User: The target is an ABM domain-containing protein from Actinomycetota: MIVVAKPALLAKLTAKDGQRDALLSVIADLGMRNVSGETGTEVYVAHKDQNDENVVWFYEMYSDNDALAAHGGSDAMKDFGRATGDYMSSRAELIFLEPVCAKGLEL

The starting antibody Fv, numbered sequentially along each chain, is: VH: QVQLVQSGAEVKKPGASVKVSCKASGYNFATSELHWVRQAPGQGLEWMGWIIPIIANTNYAQKVQGRVTMTADTSTSTAYMDLRSLRSDDTAVYYCARMDWNGENTVWGQGTTVTVSS VL: DIVMTQTPLSLSVTPGQPASISCKSSQSFPNPGLLKFFYWYLQKPGQPPQLLIYEVSKRASGVPDRFSGSGSGTDFTLKISRVEAEDVGIYYCMQSRKYPFTFGQGTKVEIK

Computed backbone of the complex, before any changes:
Amino acid sequence: MIVVAKPALLAKLTAKDGQRDALLSVIADLGMRNVSGETGTEVYVAHKDQNDENVVWFYEMYSDNDALAAHGGSDAMKDFGRATGDYMSSRAELIFLEPVCAKGLEL
Amino acid sequence: QVQLVQSGAEVKKPGASVKVSCKASGYNFATSELHWVRQAPGQGLEWMGWIIPIIANTNYAQKVQGRVTMTADTSTSTAYMDLRSLRSDDTAVYYCARMDWNGENTVWGQGTTVTVSS
Amino acid sequence: DIVMTQTPLSLSVTPGQPASISCKSSQSFPNPGLLKFFYWYLQKPGQPPQLLIYEVSKRASGVPDRFSGSGSGTDFTLKISRVEAEDVGIYYCMQSRKYPFTFGQGTKVEIK
């Protein structure tokens, strides 16, 4: 039994000490503008980690692999990487996921 | 078992291009970073860049920026590294590698020798 | 770029004796969460590199316990408690914290 799921991922962004709010300001402005026209980007949510004051978590879900590739390979994402990079203490860490069940969003 | 198998040795003249392939098996190729590292004769390791196949996203070391293109074909689980405008100091063994950052499944290809000579 | 500087560049060791390799990073790893981005590799003669140590001190699968790593900040050390013939090769430290990823220059270990 094979179910073809929409691709999803978690991204962990670690800010420099004291710079998580500045990082979040870039995300809320540039990050959200970049995805606003991407119909294949179905879920794009940034979260504060409640135990690590330097950490932001993204949850992302795309309509298919082509939508994920279009987002991930875009010039807008390269610009986003440059805009956020000065606030980060390390590279982003990505965890790719296969959604299995959900409430509040359409798989 | 995780395996990376690379294309064979190449001899090129300065100014030519080379395309090295790396066929992966035994893991989820599409969602894993695939890295390229080279080693000139008698020298250390030099990271060239990576690709995440499913995103079609790349990151290149500045030293090779503008001359390198890394691509991947997820239907064949094969990555490619295309290096253009070859110079004699591009003579090296080129490795593809899965660098498992939690230490469990690191694997390197066998290496591809590229010789650039006039 | 983060520059990784190894010392010594060459070691000649009597079998059964200890060896120690230092790696100094040009940028500090100021907190423990960043230590996951530091590694040691071994390249045996005629082979591709292989992972020895990840997260500064954790041995990769199949790596004997005579290998140990330690360090913080800018200073990291790989120790081999008793060098064996199979340990011959070139040892590299490596960081994946920031692009470009960089290796140390390598330390050649050989048996005398």

Reply: All complexes here are modeled, so structures and binding outcomes alike are predictions, not measurements.

User: Estimate whether heavy-chain I54Y/I55W improves, impairs or maintains binding.

Reply: It likely impairs binding severely. Both CDR-H2 isoleucines rest against target Phe96, and Ile54 also meets target Asn65 and Leu68. The variant cannot be placed reliably. The larger rings may crowd this patch, though neither can be blamed alone.

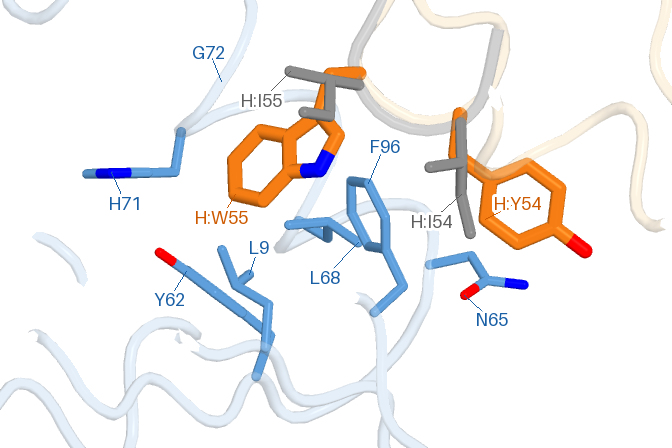
Heavy-chain I54Y/I55W overlaid on the parent's pose near target Asn65, Leu68 and Phe96, with old side chains gray, new ones orange and target residues blue. Throughout, dashed lines are the polar contacts of just the one model drawn; a bond that most other predictions lack is treated as absent in the text.

User: Does heavy-chain I54N with light-chain S96D weaken or strengthen binding?

Reply: It weakens predicted binding greatly. Heavy-chain Ile54 gives up its hydrophobic side chain, while CDR-L3 Ser96, whose backbone hydrogen-bonds to target Arg91, becomes charged. No dependable pose emerges, and the two effects cannot be separated.

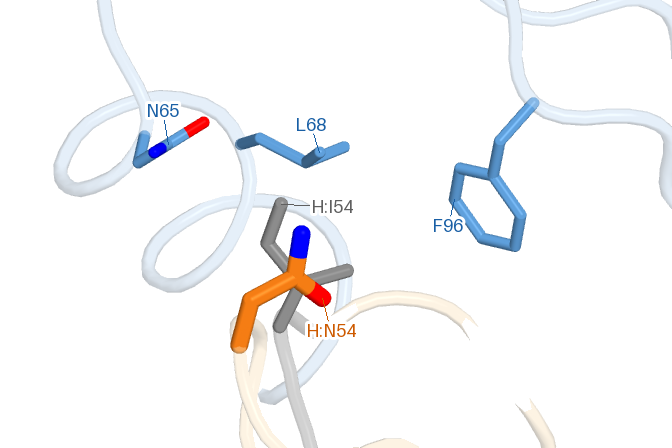
Heavy-chain I54N overlaid on the parent's pose beside target Asn65, Leu68 and Phe96.

User: Does heavy-chain W101Y retain less affinity than the parent?

Reply: No, it is predicted to hold more, and becomes the parent. In CDR-H3, tryptophan lies against target Arg91, whereas the smaller tyrosine only grazes Arg91 and Glu93. These contacts don't explain the gain.

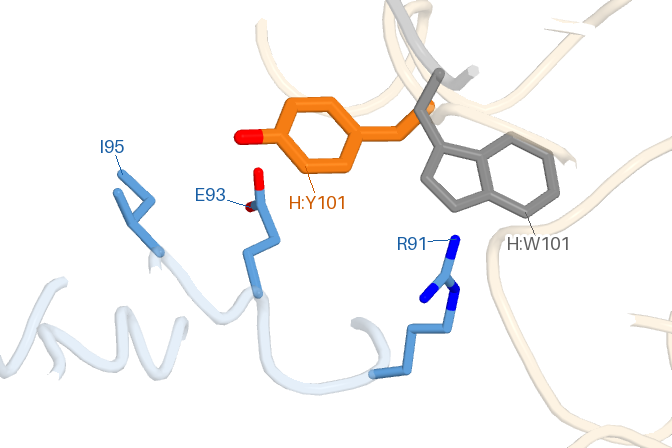
Heavy-chain W101Y with target Arg91, Glu93 and Ile95.

User: Gain, loss or no change from heavy-chain T31I?

Reply: No real change is predicted, so the parent stays. Either CDR-H1 residue contacts target Phe96. Elsewhere, heavy-chain Tyr101 gains hydrogen bonds to target Arg91, perhaps offsetting lost light-chain contacts with target Ser90 and Glu93.

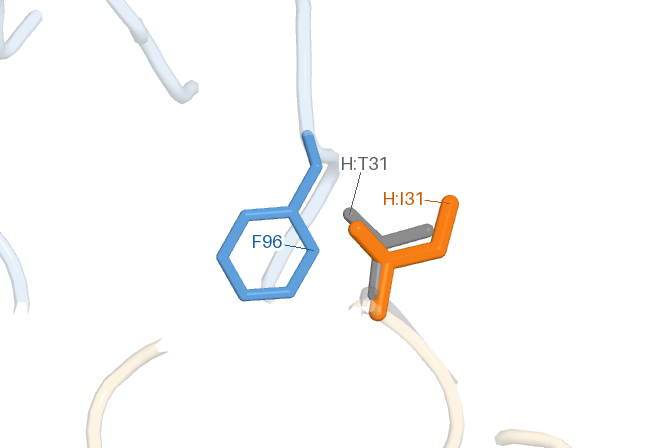
Heavy-chain T31I beside target Phe96.

User: Is the interaction likely to be reinforced by light-chain K36N?

Reply: No, it is likely left as is. In CDR-L1, Lys36 forms a salt bridge with target Glu93 but sits near the like charge of target Lys12. Asparagine makes no stable contact, so attraction and repulsion may disappear together. Lysine stays.

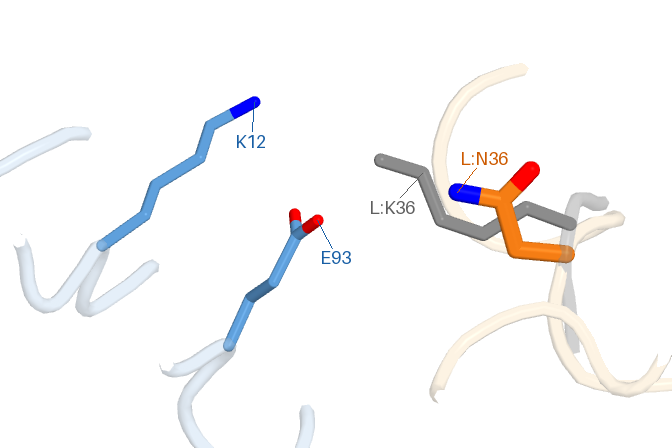
Light-chain K36N with target Lys12 and Glu93.

User: Should light-chain K98F improve, impair or maintain binding?

Reply: It likely improves binding, and is carried forward. The CDR-L3 lysine only skims target Met88 and Ser89, while phenylalanine settles against Ser89 and Ser90. A flat ring probably covers this loop better than a flexible, charged chain.

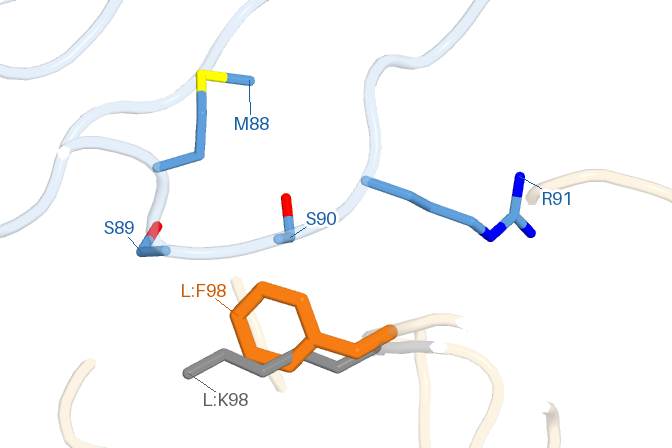
Light-chain K98F along target Met88 to Arg91.

User: Does heavy-chain I55M with light-chain F37H weaken or strengthen binding?

Reply: It strengthens predicted binding, and both changes join the parent. Heavy-chain Met55 keeps isoleucine's contacts with target Leu68 and Phe96, adding Gly72 and a backbone hydrogen bond with Gly73; an unbranched chain may follow this helix better. Light-chain His37 keeps target Ser90 but gives up phenylalanine's contacts with Arg91 and Glu93.

Heavy-chain Ala56 now reaches target Ala69, heavy-chain Tyr101 hydrogen-bonds to target Arg91, and light-chain Lys36 loses its salt bridge. This round isolates neither change.

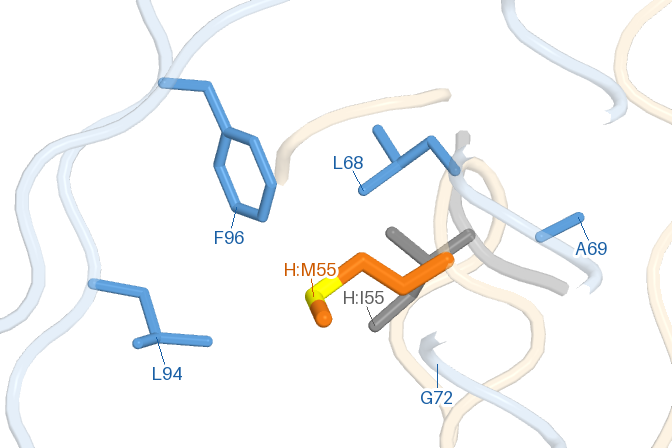
Heavy-chain I55M among target Leu68, Ala69, Gly72 and Phe96.

User: Does heavy-chain Y101R retain less affinity than the parent?

Reply: Yes, it is predicted to retain less, so tyrosine stays. Tyrosine hydrogen-bonds to target Arg91 and lies along Arg91, Ala92 and Glu93. Arginine loses that fit and brings a like charge near target Arg91, which apparently outweighs the restored salt bridge of light-chain Lys36.

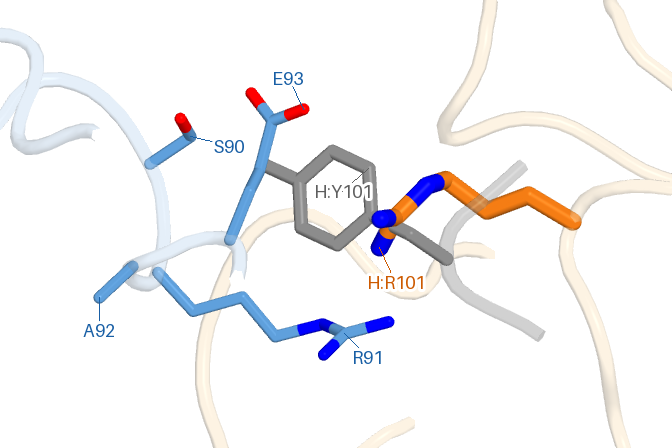
Heavy-chain Y101R beside target Ser90 to Glu93.

User: Gain, loss or no change from light-chain H37L?

Reply: Essentially no change is expected, and histidine stays. Its contact with target Ser90 gives way to a faint touch on Ser90 and Arg91. Light-chain Lys36 and Ser96 gain polar contacts while heavy-chain Tyr101 loses one, possibly an even trade.

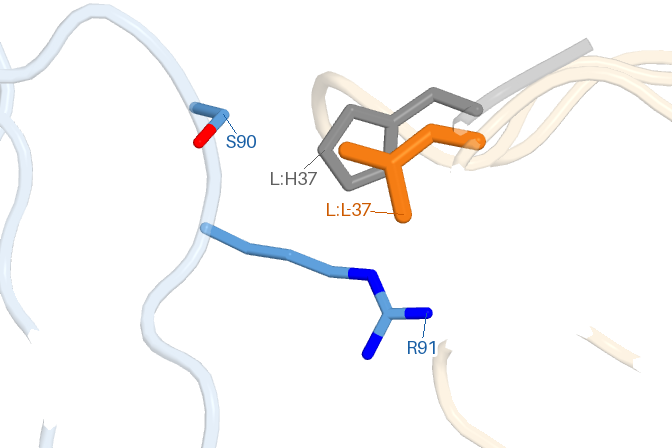
Light-chain H37L with target Ser90 and Arg91.

User: Is heavy-chain M55I/Y101I likely to reinforce the interaction?

Reply: No, it likely undermines it badly. Heavy-chain Ile55 meets target Leu68 and Ala69 but loses methionine's hold on Gly72, Gly73 and Phe96. Heavy-chain Ile101 keeps only target Glu93, without tyrosine's hydrogen bonds to Arg91. Both losses may contribute, and the pair is dropped.

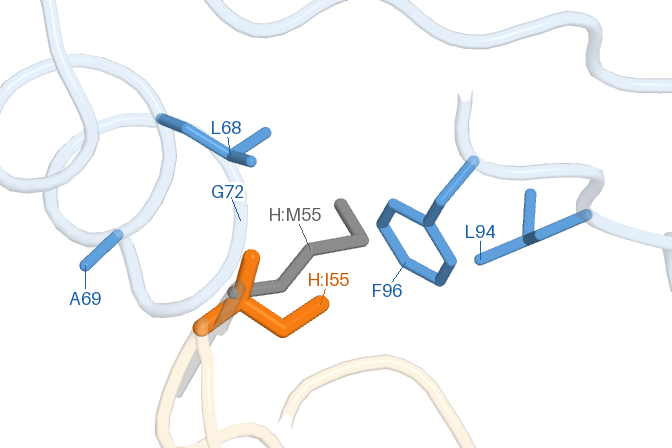
Heavy-chain M55I near target Leu68, Ala69, Gly72 and Phe96.

User: Estimate whether heavy-chain N57M improves, impairs or maintains binding.

Reply: It likely improves binding, and becomes the parent. The CDR-H2 asparagine hardly reaches target Gly72, whereas methionine rests against it. Glycine leaves the helix backbone exposed, which may suit a long nonpolar side chain. The gain comes despite light-chain Phe98 losing target Ser90.

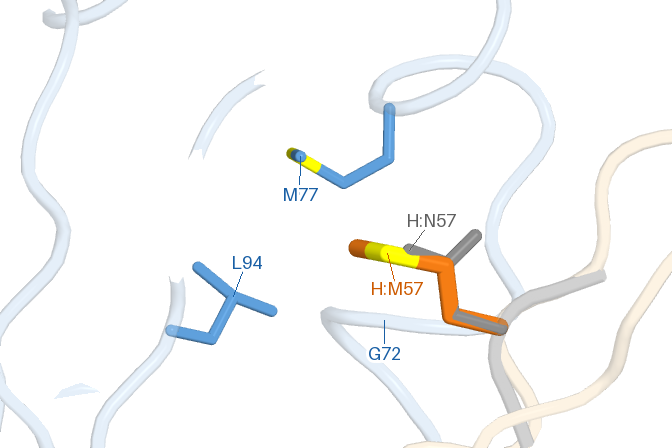
Heavy-chain N57M with target Gly72, Met77 and Leu94.

User: Does heavy-chain I54F weaken or strengthen binding?

Reply: It weakens predicted binding sharply, so isoleucine stays. Isoleucine spans target Asn65, Leu68 and Phe96; phenylalanine keeps only Asn65, adding a hydrogen bond from its own backbone. Heavy-chain Met55, Ala56 and Met57 all lose helix contacts, suggesting that the ring is too bulky and displaces the loop.

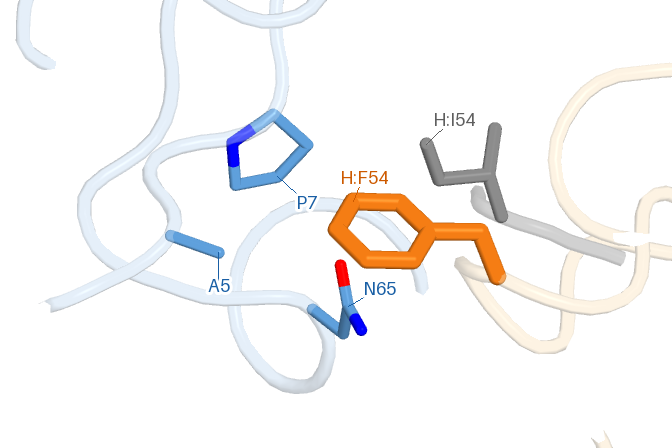
Heavy-chain I54F, with the parent overlaid on the new pose, near target Ala5, Pro7 and Asn65.

User: Does heavy-chain I54V retain less affinity than the parent?

Reply: No, predicted affinity is about the same, and the parent stands. Valine loses target Asn65 but keeps Leu68 and Phe96, suggesting that a compact fit against those two hydrophobic residues matters most.

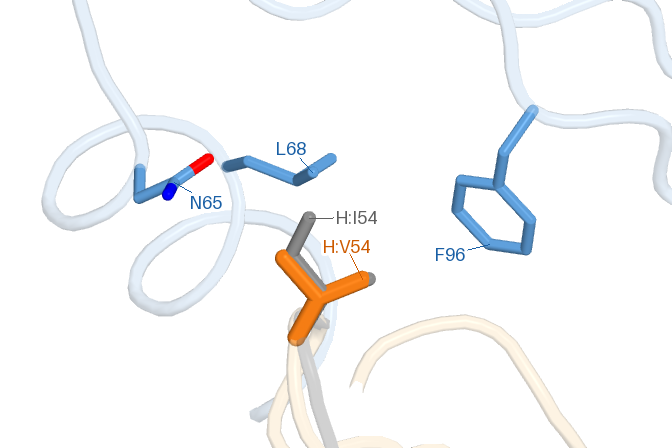
Heavy-chain I54V beside target Asn65, Leu68 and Phe96.

User: Gain, loss or no change from light-chain L34S?

Reply: No appreciable change is predicted, so leucine stays. It only brushes target Ser89 and Ser90, and serine makes no lasting contact. Light-chain His37 also loses target Ser90, so this part of CDR-L1 seems to contribute little.

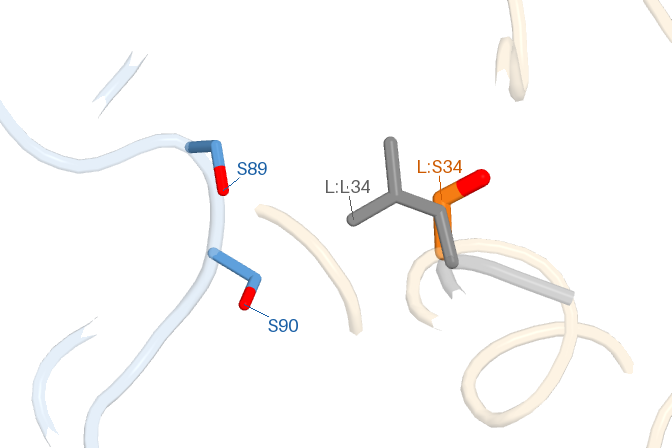
Light-chain L34S near target Ser89 and Ser90.

User: Is light-chain H37L likely to reinforce the interaction now that the parent has heavy-chain Met57?

Reply: No, it likely leaves it as is, and is not kept. Leucine again loosens histidine's contact with target Ser90 and just grazes Arg91. A new hydrogen bond from light-chain Ser96 to target Arg91 may compensate.

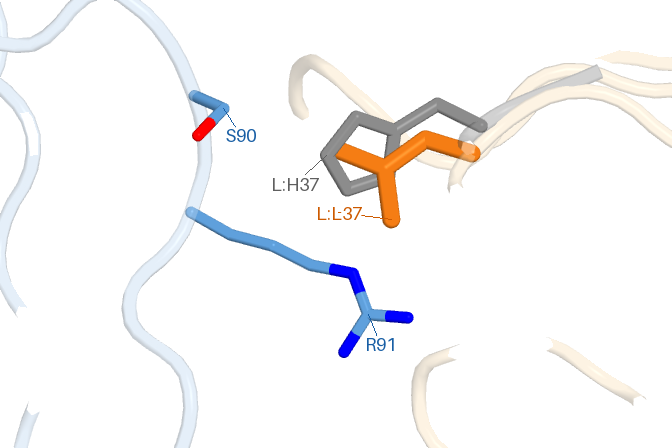
Light-chain H37L beside target Ser90 and Arg91.

User: Should heavy-chain M55V/Y101R improve, impair or maintain binding?

Reply: It likely impairs binding severely, and is dropped. Heavy-chain Val55 keeps target Leu68 and Phe96 but loses Gly72 and Gly73. Heavy-chain Arg101 touches target Glu93 and hydrogen-bonds to the Leu94 backbone, but loses Arg91 and Ala92. Heavy-chain Ile54 also slips off target Leu68 and Phe96. Y101R alone costs less on an earlier parent, so valine may add to the damage.

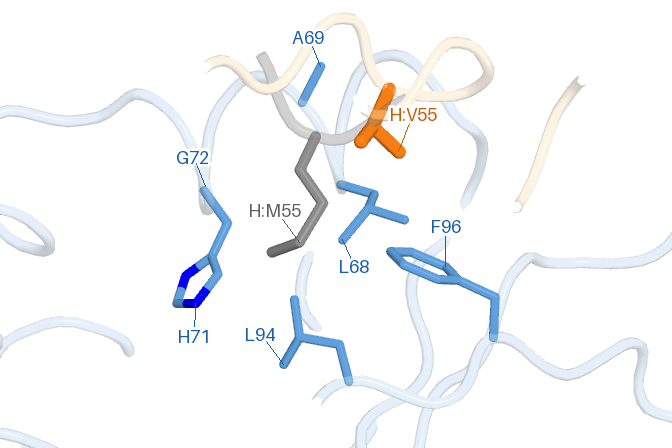
Heavy-chain M55V among target Leu68, Ala69, Gly72 and Phe96.

User: Which design is best overall?

Reply: The one combining heavy-chain I55M/N57M/W101Y with light-chain F37H/K98F, predicted to bind far better than the start, with a confidently modeled interface.

Its sequence is: VH: QVQLVQSGAEVKKPGASVKVSCKASGYNFATSELHWVRQAPGQGLEWMGWIIPIMAMTNYAQKVQGRVTMTADTSTSTAYMDLRSLRSDDTAVYYCARMDYNGENTVWGQGTTVTVSS VL: DIVMTQTPLSLSVTPGQPASISCKSSQSFPNPGLLKHFYWYLQKPGQPPQLLIYEVSKRASGVPDRFSGSGSGTDFTLKISRVEAEDVGIYYCMQSRFYPFTFGQGTKVEIK

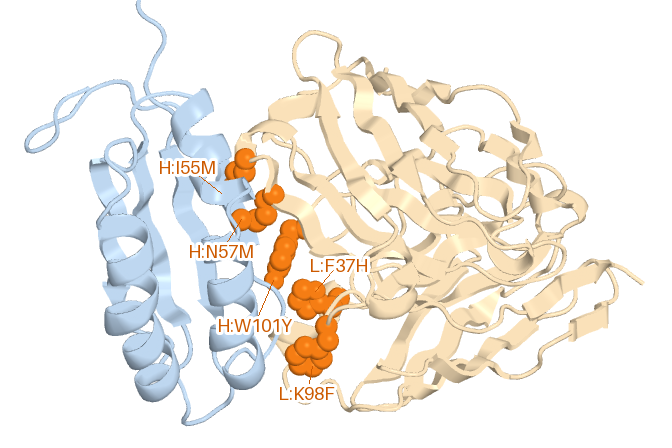
The whole final complex, with the target pale blue, the binder pale orange and side chains that differ from the start as orange spheres.

User: What does this target want from a binder?

Reply: The predictions favor holding two patches. At the target's helical Leu68 and Gly72 and strand residue Phe96, they favor a hydrophobic CDR-H2: compact isoleucine or valine at heavy-chain 54, and flexible methionine at 57 and probably 55, which only changes in pairs.

At the target's Ser89 to Arg91 loop, they favor aromatic heavy-chain Tyr101 and light-chain Phe98. Target Arg91 is also held by a salt bridge from heavy-chain Glu33, the backbones of light-chain Ser96 and Arg97, and the rings of light-chain Tyr99 and Phe101, though no round tests these individually.

Heavy-chain 31 and light-chain 34, 36 and 37 appear tolerant. The predictions disfavor a bulky ring at heavy-chain 54, arginine at heavy-chain 101, and pairing a branched residue at heavy-chain 55 with the loss of Tyr101.